# Mutating a nanobody against a phage tail assembly protein

The target is a phage tail assembly protein, or possibly one domain of it: MNKYLPINIVLQVAKEFDGKELTQLTMRPPTTNDVILSQHHATRVLADGSSHMNEAEAEMHLFAALTGTTREFIGQLEYYDYTQLGKGYDCFLLPLPQYAARCALLFPDSAMESHSPSSEASASESSATGLTTAES

The starting nanobody, numbered sequentially rather than by an antibody scheme: EVKLVESGGGLVQPGGSLRLSCAASGSTFIMDFMGWYRQTPGKQRDLVADIGRHGSALYGDSVKGRFTISRDNTKNTVYLQMNSLKPEDTAVYYCYGYLASGGNYWGQGTQVTVSS

In silico complex, binder last:
Amino acid sequence: MNKYLPINIVLQVAKEFDGKELTQLTMRPPTTNDVILSQHHATRVLADGSSHMNEAEAEMHLFAALTGTTREFIGQLEYYDYTQLGKGYDCFLLPLPQYAARCALLFPDSAMESHSPSSEASASESSATGLTTAES
Amino acid sequence: EVKLVESGGGLVQPGGSLRLSCAASGSTFIMDFMGWYRQTPGKQRDLVADIGRHGSALYGDSVKGRFTISRDNTKNTVYLQMNSLKPEDTAVYYCYGYLASGGNYWGQGTQVTVSS
Repeated sequence: MNKYLPINIVLQVAKEFDGKELTQLTMRPPTTNDVILSQHHATRVLADGSSHMNEAEAEMHLFAALTGTTREFIGQLEYYDYTQLGKGYDCFLLPLPQYAARCALLFPDSAMESHSPSSEASASESSATGLTTAES
Repeated sequence: EVKLVESGGGLVQPGGSLRLSCAASGSTFIMDFMGWYRQTPGKQRDLVADIGRHGSALYGDSVKGRFTISRDNTKNTVYLQMNSLKPEDTAVYYCYGYLASGGNYWGQGTQVTVSS
């Protein structure tokens, strides 16, 4: 309840990693080092001494680190499954009360061990309407 | 300096529609969350809807099924499509932005009035 916990993301399309078929990924809470190292992996220094960071590459490296996989594996996910990793990551950017509410809404299986269903009806209705067009 | 620029408010009859827009200018970062709160005189701001960078949306109970939030990260802009408007939707609507690295940002508010 008062800490960030790993989020389980069920893959709609299972994928092979290290010779094993994965049907879900577990995303751990990011540390500052996770973010900075992912940005480093995606940064190029140009001839004029300026630098360029590819934000999409940084994100794929970050998600790989948080799930214990590789950037190449993340790049092979079905796009819907990739967007679910992004929704999980969004939760970790919130202060703890908002994190707990949003995580319970979007990833109820991960929140099952937390016996706190106070926003259950709103969560269901929001998920059930599914009317958002955001890049989820 | 990050600024939130709102547009789209106004007067509409019950059952009508409005679309609010809000762009975050002055930020080199895509906002982690963007959304809308609303406030009637004498009351606190209530969440209408918000949406994370990756499309995780949350709606207040009174607007579910009638309002749709969306965002365009290439423009750092959030949109709120408000359908089936009711007199109780009358309020000042505030654009909201959040960066984990920078905290909360608020627009100046836009009036939405639903009356016949």

All structures and changes in binding described here are computed, not measured.

## 1. Positions 52 and 98

Is binding better with aspartate in place of the binder's Gly52, which grazes target Asp90, and leucine in place of Tyr98, which hydrogen-bonds to target Leu93's backbone?

No, it is predicted to be far worse, and no reliable pose emerges. Leucine cannot supply tyrosine's hydrogen bond, and the added acid may repel Asp90. The starting design remains the current lead.

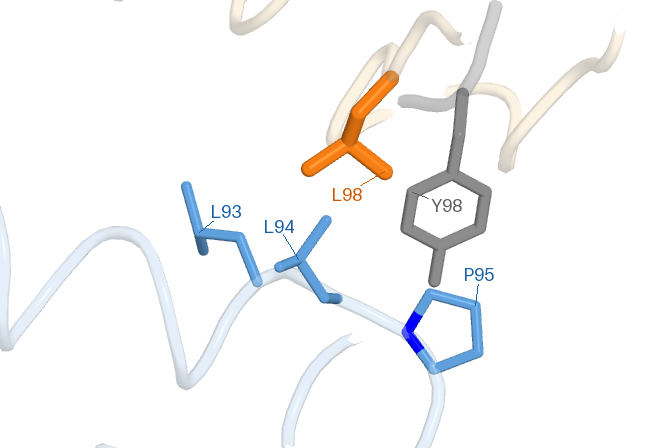
Leucine in place of Tyr98 near target Leu93, Leu94 and Pro95, with old side chains gray, new ones orange and target residues blue. Each close-up shows one of several predicted models, with close polar atoms joined by dashes; the text follows the consensus of the predictions, so the two can differ.

## 2. Positions 55 and 56

The binder's Gly55 brushes target Lys87 and Asp90, while Ser56 rests against Lys87 and hydrogen-bonds to Asp90 and Arg102. True or false: asparagine in place of Gly55 with leucine in place of Ser56 binds less tightly?

True, as modelled, so both are dropped. In a shifted pose, both new residues bond to Asp90 through their backbones, and Leu56 packs against target Lys87, Asp90, Cys91, Arg102 and Leu106. That packing apparently cannot repay the loss of serine's hydroxyl and of binder Phe33's contact with Arg102.

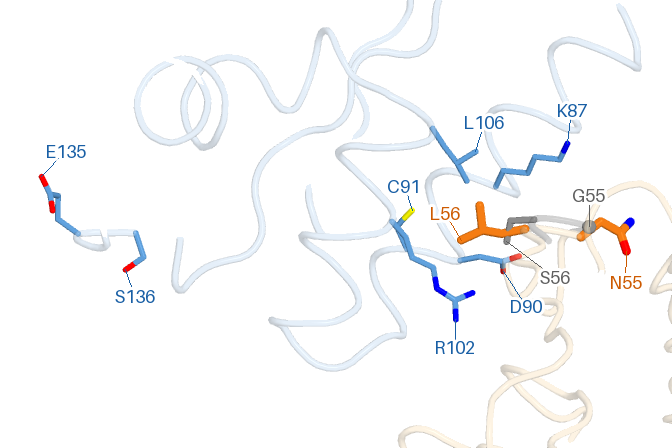
Asparagine and leucine in place of Gly55 and Ser56, near target Lys87, Asp90 and Arg102.

## 3. Positions 32 and 56

The binder's Asp32 lies against target Leu93, and Ser56 bonds to target Asp90 and Arg102. Is complex formation favoured by serine in place of Asp32 and tyrosine in place of Ser56?

It is strongly disfavoured in the prediction, with no dependable placement. Tyrosine may be too bulky for serine's niche, though the shortened residue 32 could also contribute.

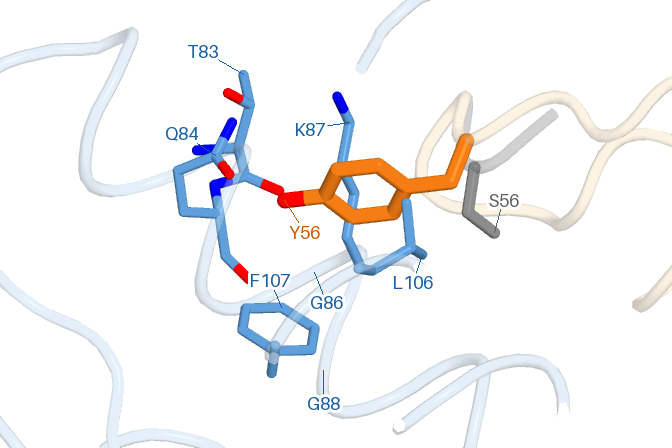
Tyrosine in place of Ser56, overlaid on the earlier pose near target Gly86, Lys87 and Leu106.

## 4. Positions 59 and 98

What verdict goes to tryptophan in place of the binder's Tyr59, which skims target Ser126, and phenylalanine in place of Tyr98, which bonds to target Leu93's backbone?

Unfavourable: predicted binding falls sharply, and the pose is uncertain. Both variants lacking Tyr98's hydroxyl fare badly, suggesting that its bond matters, although each carries a second mutation.

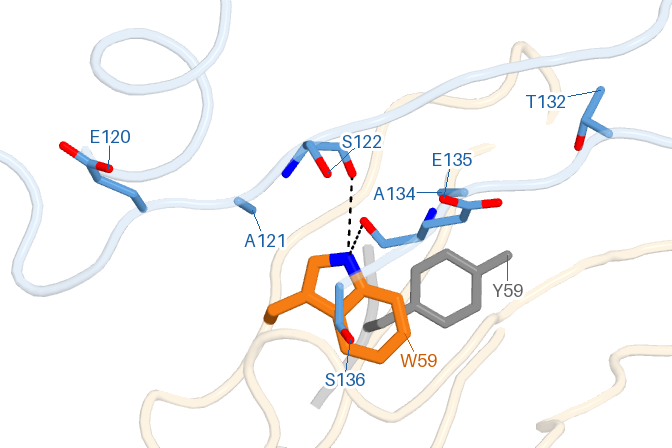
Tryptophan in place of Tyr59, near target Ser122, Thr132 and Ala134.

## 5. Positions 50 and 55

The binder's Asp50 forms a salt bridge with target Arg102, and Gly55 lightly touches target Lys87 and Asp90. Tryptophan in place of Asp50, glutamine in place of Gly55: keep or toss?

Toss; computed binding is far worse, with no trustworthy pose. Replacing the arginine's charged partner with a large neutral ring is a plausible cause.

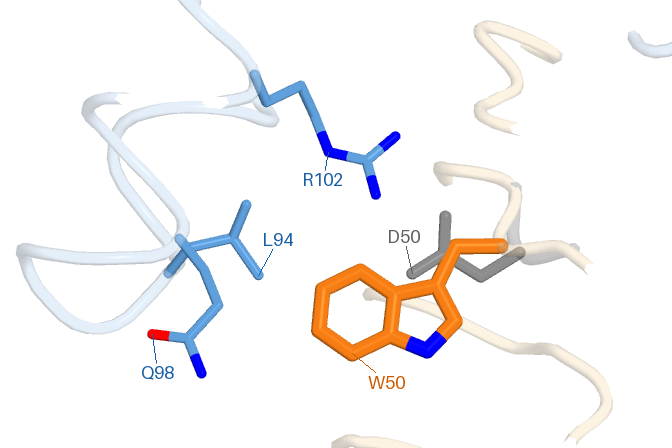
Tryptophan in place of Asp50, overlaid on the earlier pose near target Leu94, Gln98 and Arg102.

## 6. Positions 53 and 59

The binder's Arg53 bonds through its backbone to target Asp90, and Tyr59 just reaches target Ser126. Would serine in place of Arg53 and phenylalanine in place of Tyr59 hurt the grip?

No, they are predicted to improve it, making this variant the current lead. The pose shifts: Ser53 only grazes Asp90, while Phe59 packs against target Ala134, Glu135 and Ser136. Binder Ile51 meets target Thr132 and Ser56 gains packing and a backbone bond with Asp90, though binder His54 loses its bond to target Gly86's backbone. A smaller residue 53 may let the loop settle, but either mutation could be responsible.

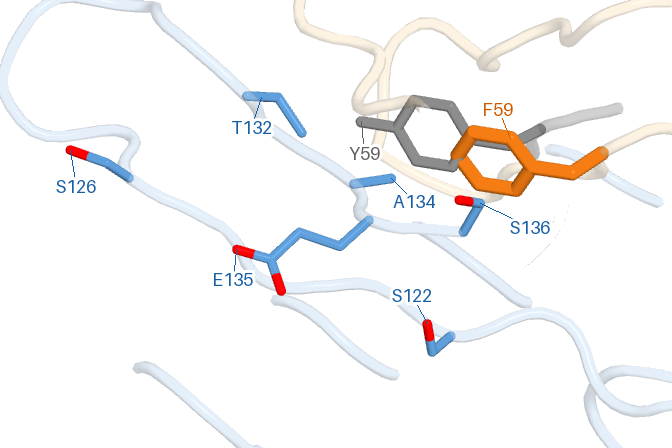
Phenylalanine in place of Tyr59, near target Ala134, Glu135 and Ser136.

## 7. Positions 55 and 57

The binder's Gly55 and Ala57 make only glancing contacts, including target Asp90 and Arg102 respectively. Is binding better with asparagine in place of Gly55 and isoleucine in place of Ala57?

Better, yes, by prediction, and both join the current lead. The new side chains still hardly touch the target, and a pose shift costs binder Ile51 and Phe59 their packing on target Thr132, Ala134 and Glu135. Contacts do not explain the gain; perhaps the mutations steady the CDR2 loop.

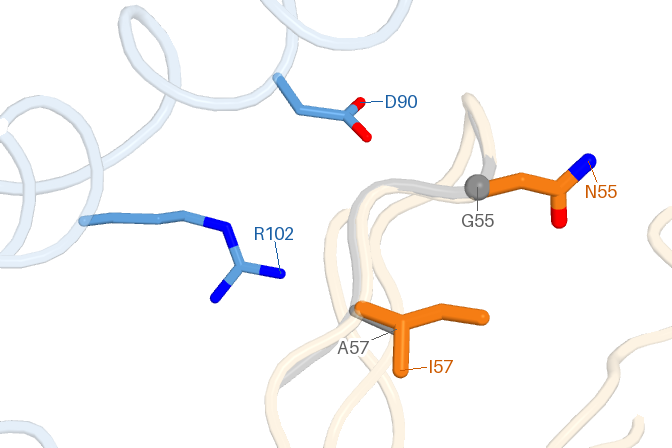
Asparagine and isoleucine in place of Gly55 and Ala57, with the old binder overlaid on the new pose near target Asp90 and Arg102.

## 8. Positions 29 and 55

The binder's Phe29 has no lasting target contact, and Asn55 brushes target Lys87 and Asp90. True or false: leucine in place of Phe29 with glycine in place of Asn55 binds less tightly?

True, and the predicted drop is large. The pose moves, yet both positions touch the target much as before. The cause might be internal, such as a looser CDR2 or poorer support for CDR1.

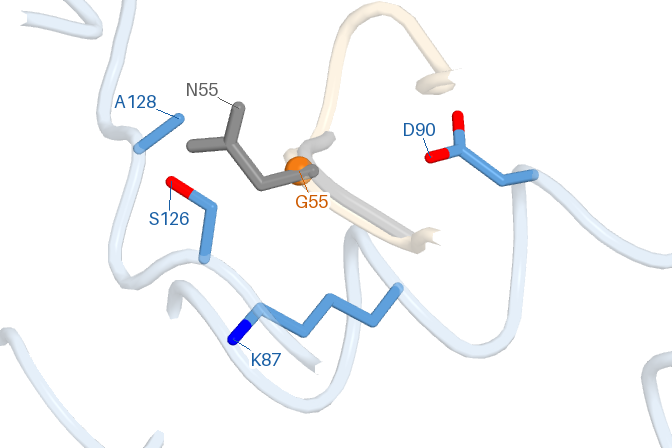
Glycine in place of Asn55, with the old binder overlaid on the new pose near target Lys87 and Asp90.

## 9. Positions 33 and 50

The binder's Phe33 packs against target Asp90, Leu94 and Arg102, and Asp50 pairs with that arginine. Do leucine in place of Phe33 and serine in place of Asp50 favour the complex?

They heavily disfavour it in the model, which finds no convincing pose. Arg102 probably suffers from losing an aromatic neighbour and a countercharge together.

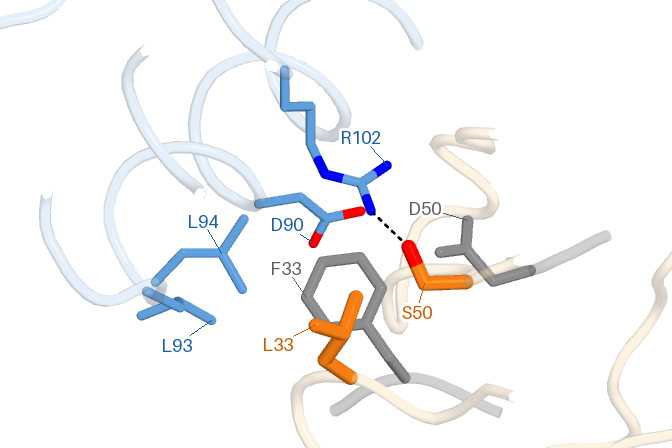
Leucine and serine in place of Phe33 and Asp50, near target Asp90, Leu94 and Arg102.

## 10. Positions 51 and 104

What is the verdict on leucine in place of the binder's Ile51, which grazes target Arg102, and serine in place of Asn104, which hydrogen-bonds to target Thr132's backbone?

Unfavourable; expected binding drops steeply. Neither new residue holds a target contact. As the pose shifts, binder Asn55 gains a backbone bond to target Asp90, but Tyr98 loses its bond to target Leu93. Altered branching at position 51 may disturb the loop's base.

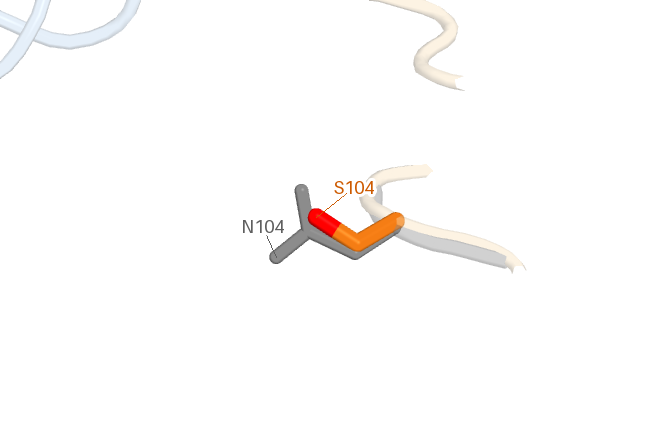
Serine in place of Asn104, with the old binder overlaid on the new pose and no target residue close enough to draw.

## 11. Positions 32 and 57

The binder's Asp32 leans on target Leu93, and Ile57 skims target Arg102 and Leu106. Tryptophan in place of Asp32, threonine in place of Ile57: keep or toss?

Toss; modelled binding worsens greatly. Both positions retain their contacts, and in the shifted pose binder Phe33 gains packing on Leu93 and Ser53 a backbone bond to target Asp90. However, Tyr98 again loses its bond to Leu93, possibly displaced by the tryptophan.

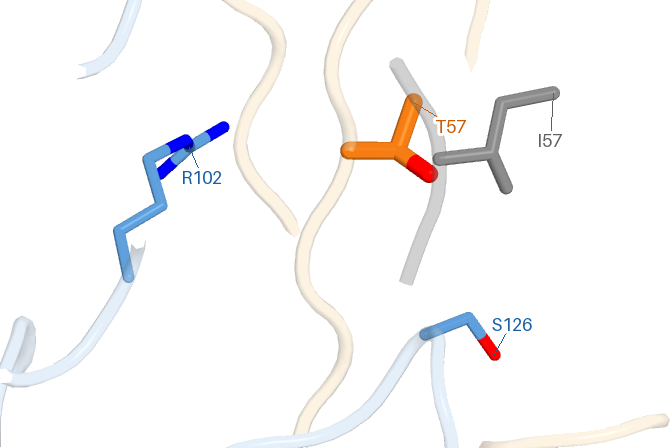
Threonine in place of Ile57, near target Arg102 and Ser126.

## 12. Positions 33 and 56

The binder's Phe33 packs on target Asp90, Leu94 and Arg102, while Ser56 hydrogen-bonds to Asp90 and Arg102. Would histidine in place of Phe33 and glutamine in place of Ser56 hurt the grip?

Yes, severely, according to the prediction, and no firm pose remains. Histidine is less suited to hydrophobic packing, and glutamine, though polar, is probably too long to reproduce serine's bonds.

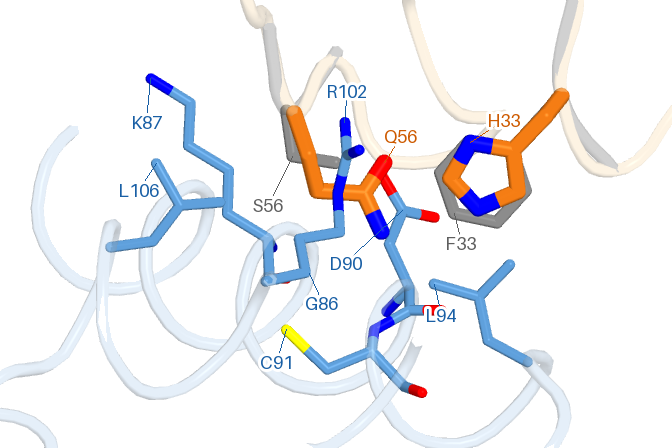
Histidine and glutamine in place of Phe33 and Ser56, overlaid on the earlier pose near target Asp90, Leu94 and Arg102.

## 13. Positions 53 and 56

Is binding better with asparagine in place of the binder's Ser53, which grazes target Asp90, and isoleucine in place of Ser56, which bonds to target Asp90 and Arg102?

No, it is computed to be much worse, without a credible pose. Every replacement for Ser56 is larger and accompanies a decline, suggesting a snug polar site.

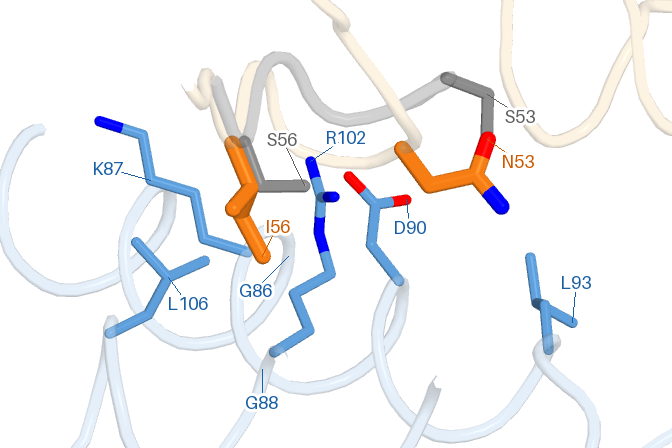
Asparagine and isoleucine in place of Ser53 and Ser56, overlaid on the earlier pose near target Lys87, Asp90 and Arg102.

## 14. Positions 33 and 53

The binder's Phe33 sits against target Asp90, Leu94 and Arg102, and Ser53 brushes Asp90. True or false: leucine in place of Phe33 with asparagine in place of Ser53 binds less tightly?

True; predicted binding is far weaker and the placement unreliable. Leucine may not span the surface that the ring covers, but both mutations appear only in poor variants, so blame cannot be assigned.

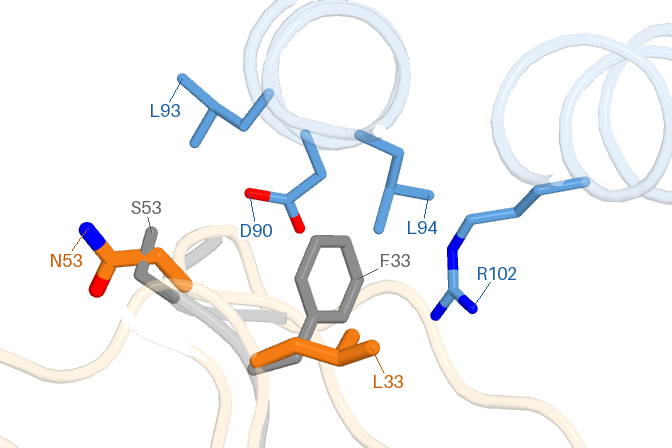
Leucine and asparagine in place of Phe33 and Ser53, overlaid on the earlier pose near target Asp90, Leu94 and Arg102.

## 15. Positions 96 and 104

The binder's Tyr96 lightly touches target Thr132, and Asn104 bonds to that residue's backbone. Do methionine in place of Tyr96 and serine in place of Asn104 favour the complex?

They do in the prediction, and this variant becomes the current lead. Met96 packs against target Leu131, while Ser104 merely brushes Leu131 and Thr132. Flexible, nonpolar methionine plausibly suits that leucine. Ser104 also appears in variant 10, so losing asparagine's bond alone is unlikely to explain that decline.

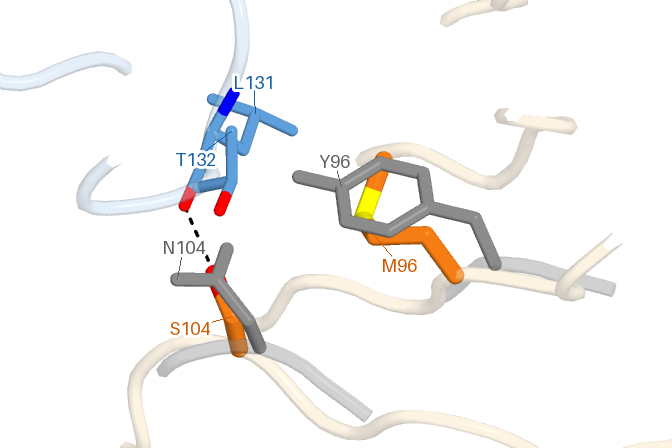
Methionine and serine in place of Tyr96 and Asn104, near target Leu131 and Thr132.

## 16. Positions 32 and 54

The binder's Asp32 contacts target Leu93, while His54 hydrogen-bonds to target Glu59 and Asp90 and packs against Gly86 and Tyr89. What verdict goes to isoleucine in place of Asp32 and asparagine in place of His54?

Unfavourable; predicted binding falls a long way, with no well-defined pose. Asparagine may be unable to bridge both acids as histidine does, although changing Asp32 could also contribute.

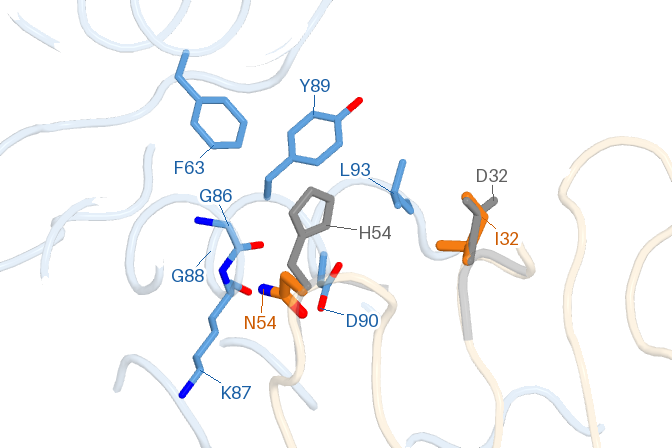
Isoleucine and asparagine in place of Asp32 and His54, overlaid on the earlier pose near target Tyr89, Asp90 and Leu93.

## What does this target want from a binder?

Variant 15 is the best overall, with a confidently modelled interface and far better predicted binding than the start. It carries Ser53, Asn55, Ile57, Phe59, Met96 and Ser104: EVKLVESGGGLVQPGGSLRLSCAASGSTFIMDFMGWYRQTPGKQRDLVADIGSHNSILFGDSVKGRFTISRDNTKNTVYLQMNSLKPEDTAVYYCMGYLASGGSYWGQGTQVTVSS

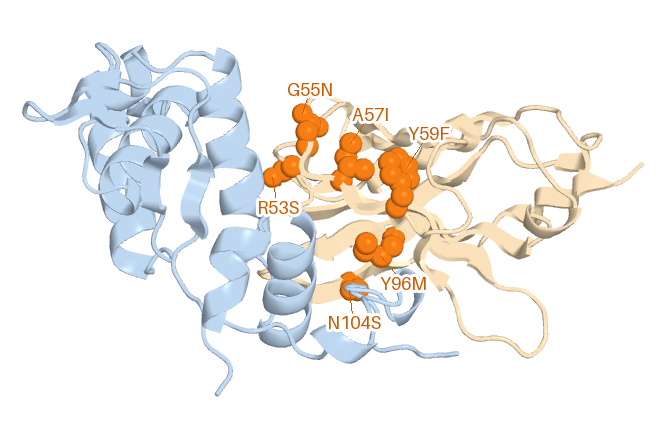
The final complex, with the target pale blue, the binder pale orange and mutated side chains as orange spheres.

The predictions favour a closely fitted polar centre: histidine at binder position 54 between target Glu59 and Asp90, a small hydroxyl at 56 for Asp90 and Arg102, and an acid at 50 opposite Arg102.

Around it they favour nonpolar packing. Binder Phe33 covers target Leu94 and Arg102, and Leu58 meets target Arg102, Leu105 and Leu106. Binder Tyr98 bonds to the backbone of target Leu93, which Asp32 also contacts. Binder Met96, Phe33, Tyr98 and Tyr37 gather around target Leu131, with Trp106 against target Thr132.

The predicted gains come from pairs of mutations at the edges of this core, so individual credit remains uncertain. The models argue against enlarging Ser56, removing Asp50's charge or Tyr98's hydroxyl, and replacing Asp32, Phe33 or His54.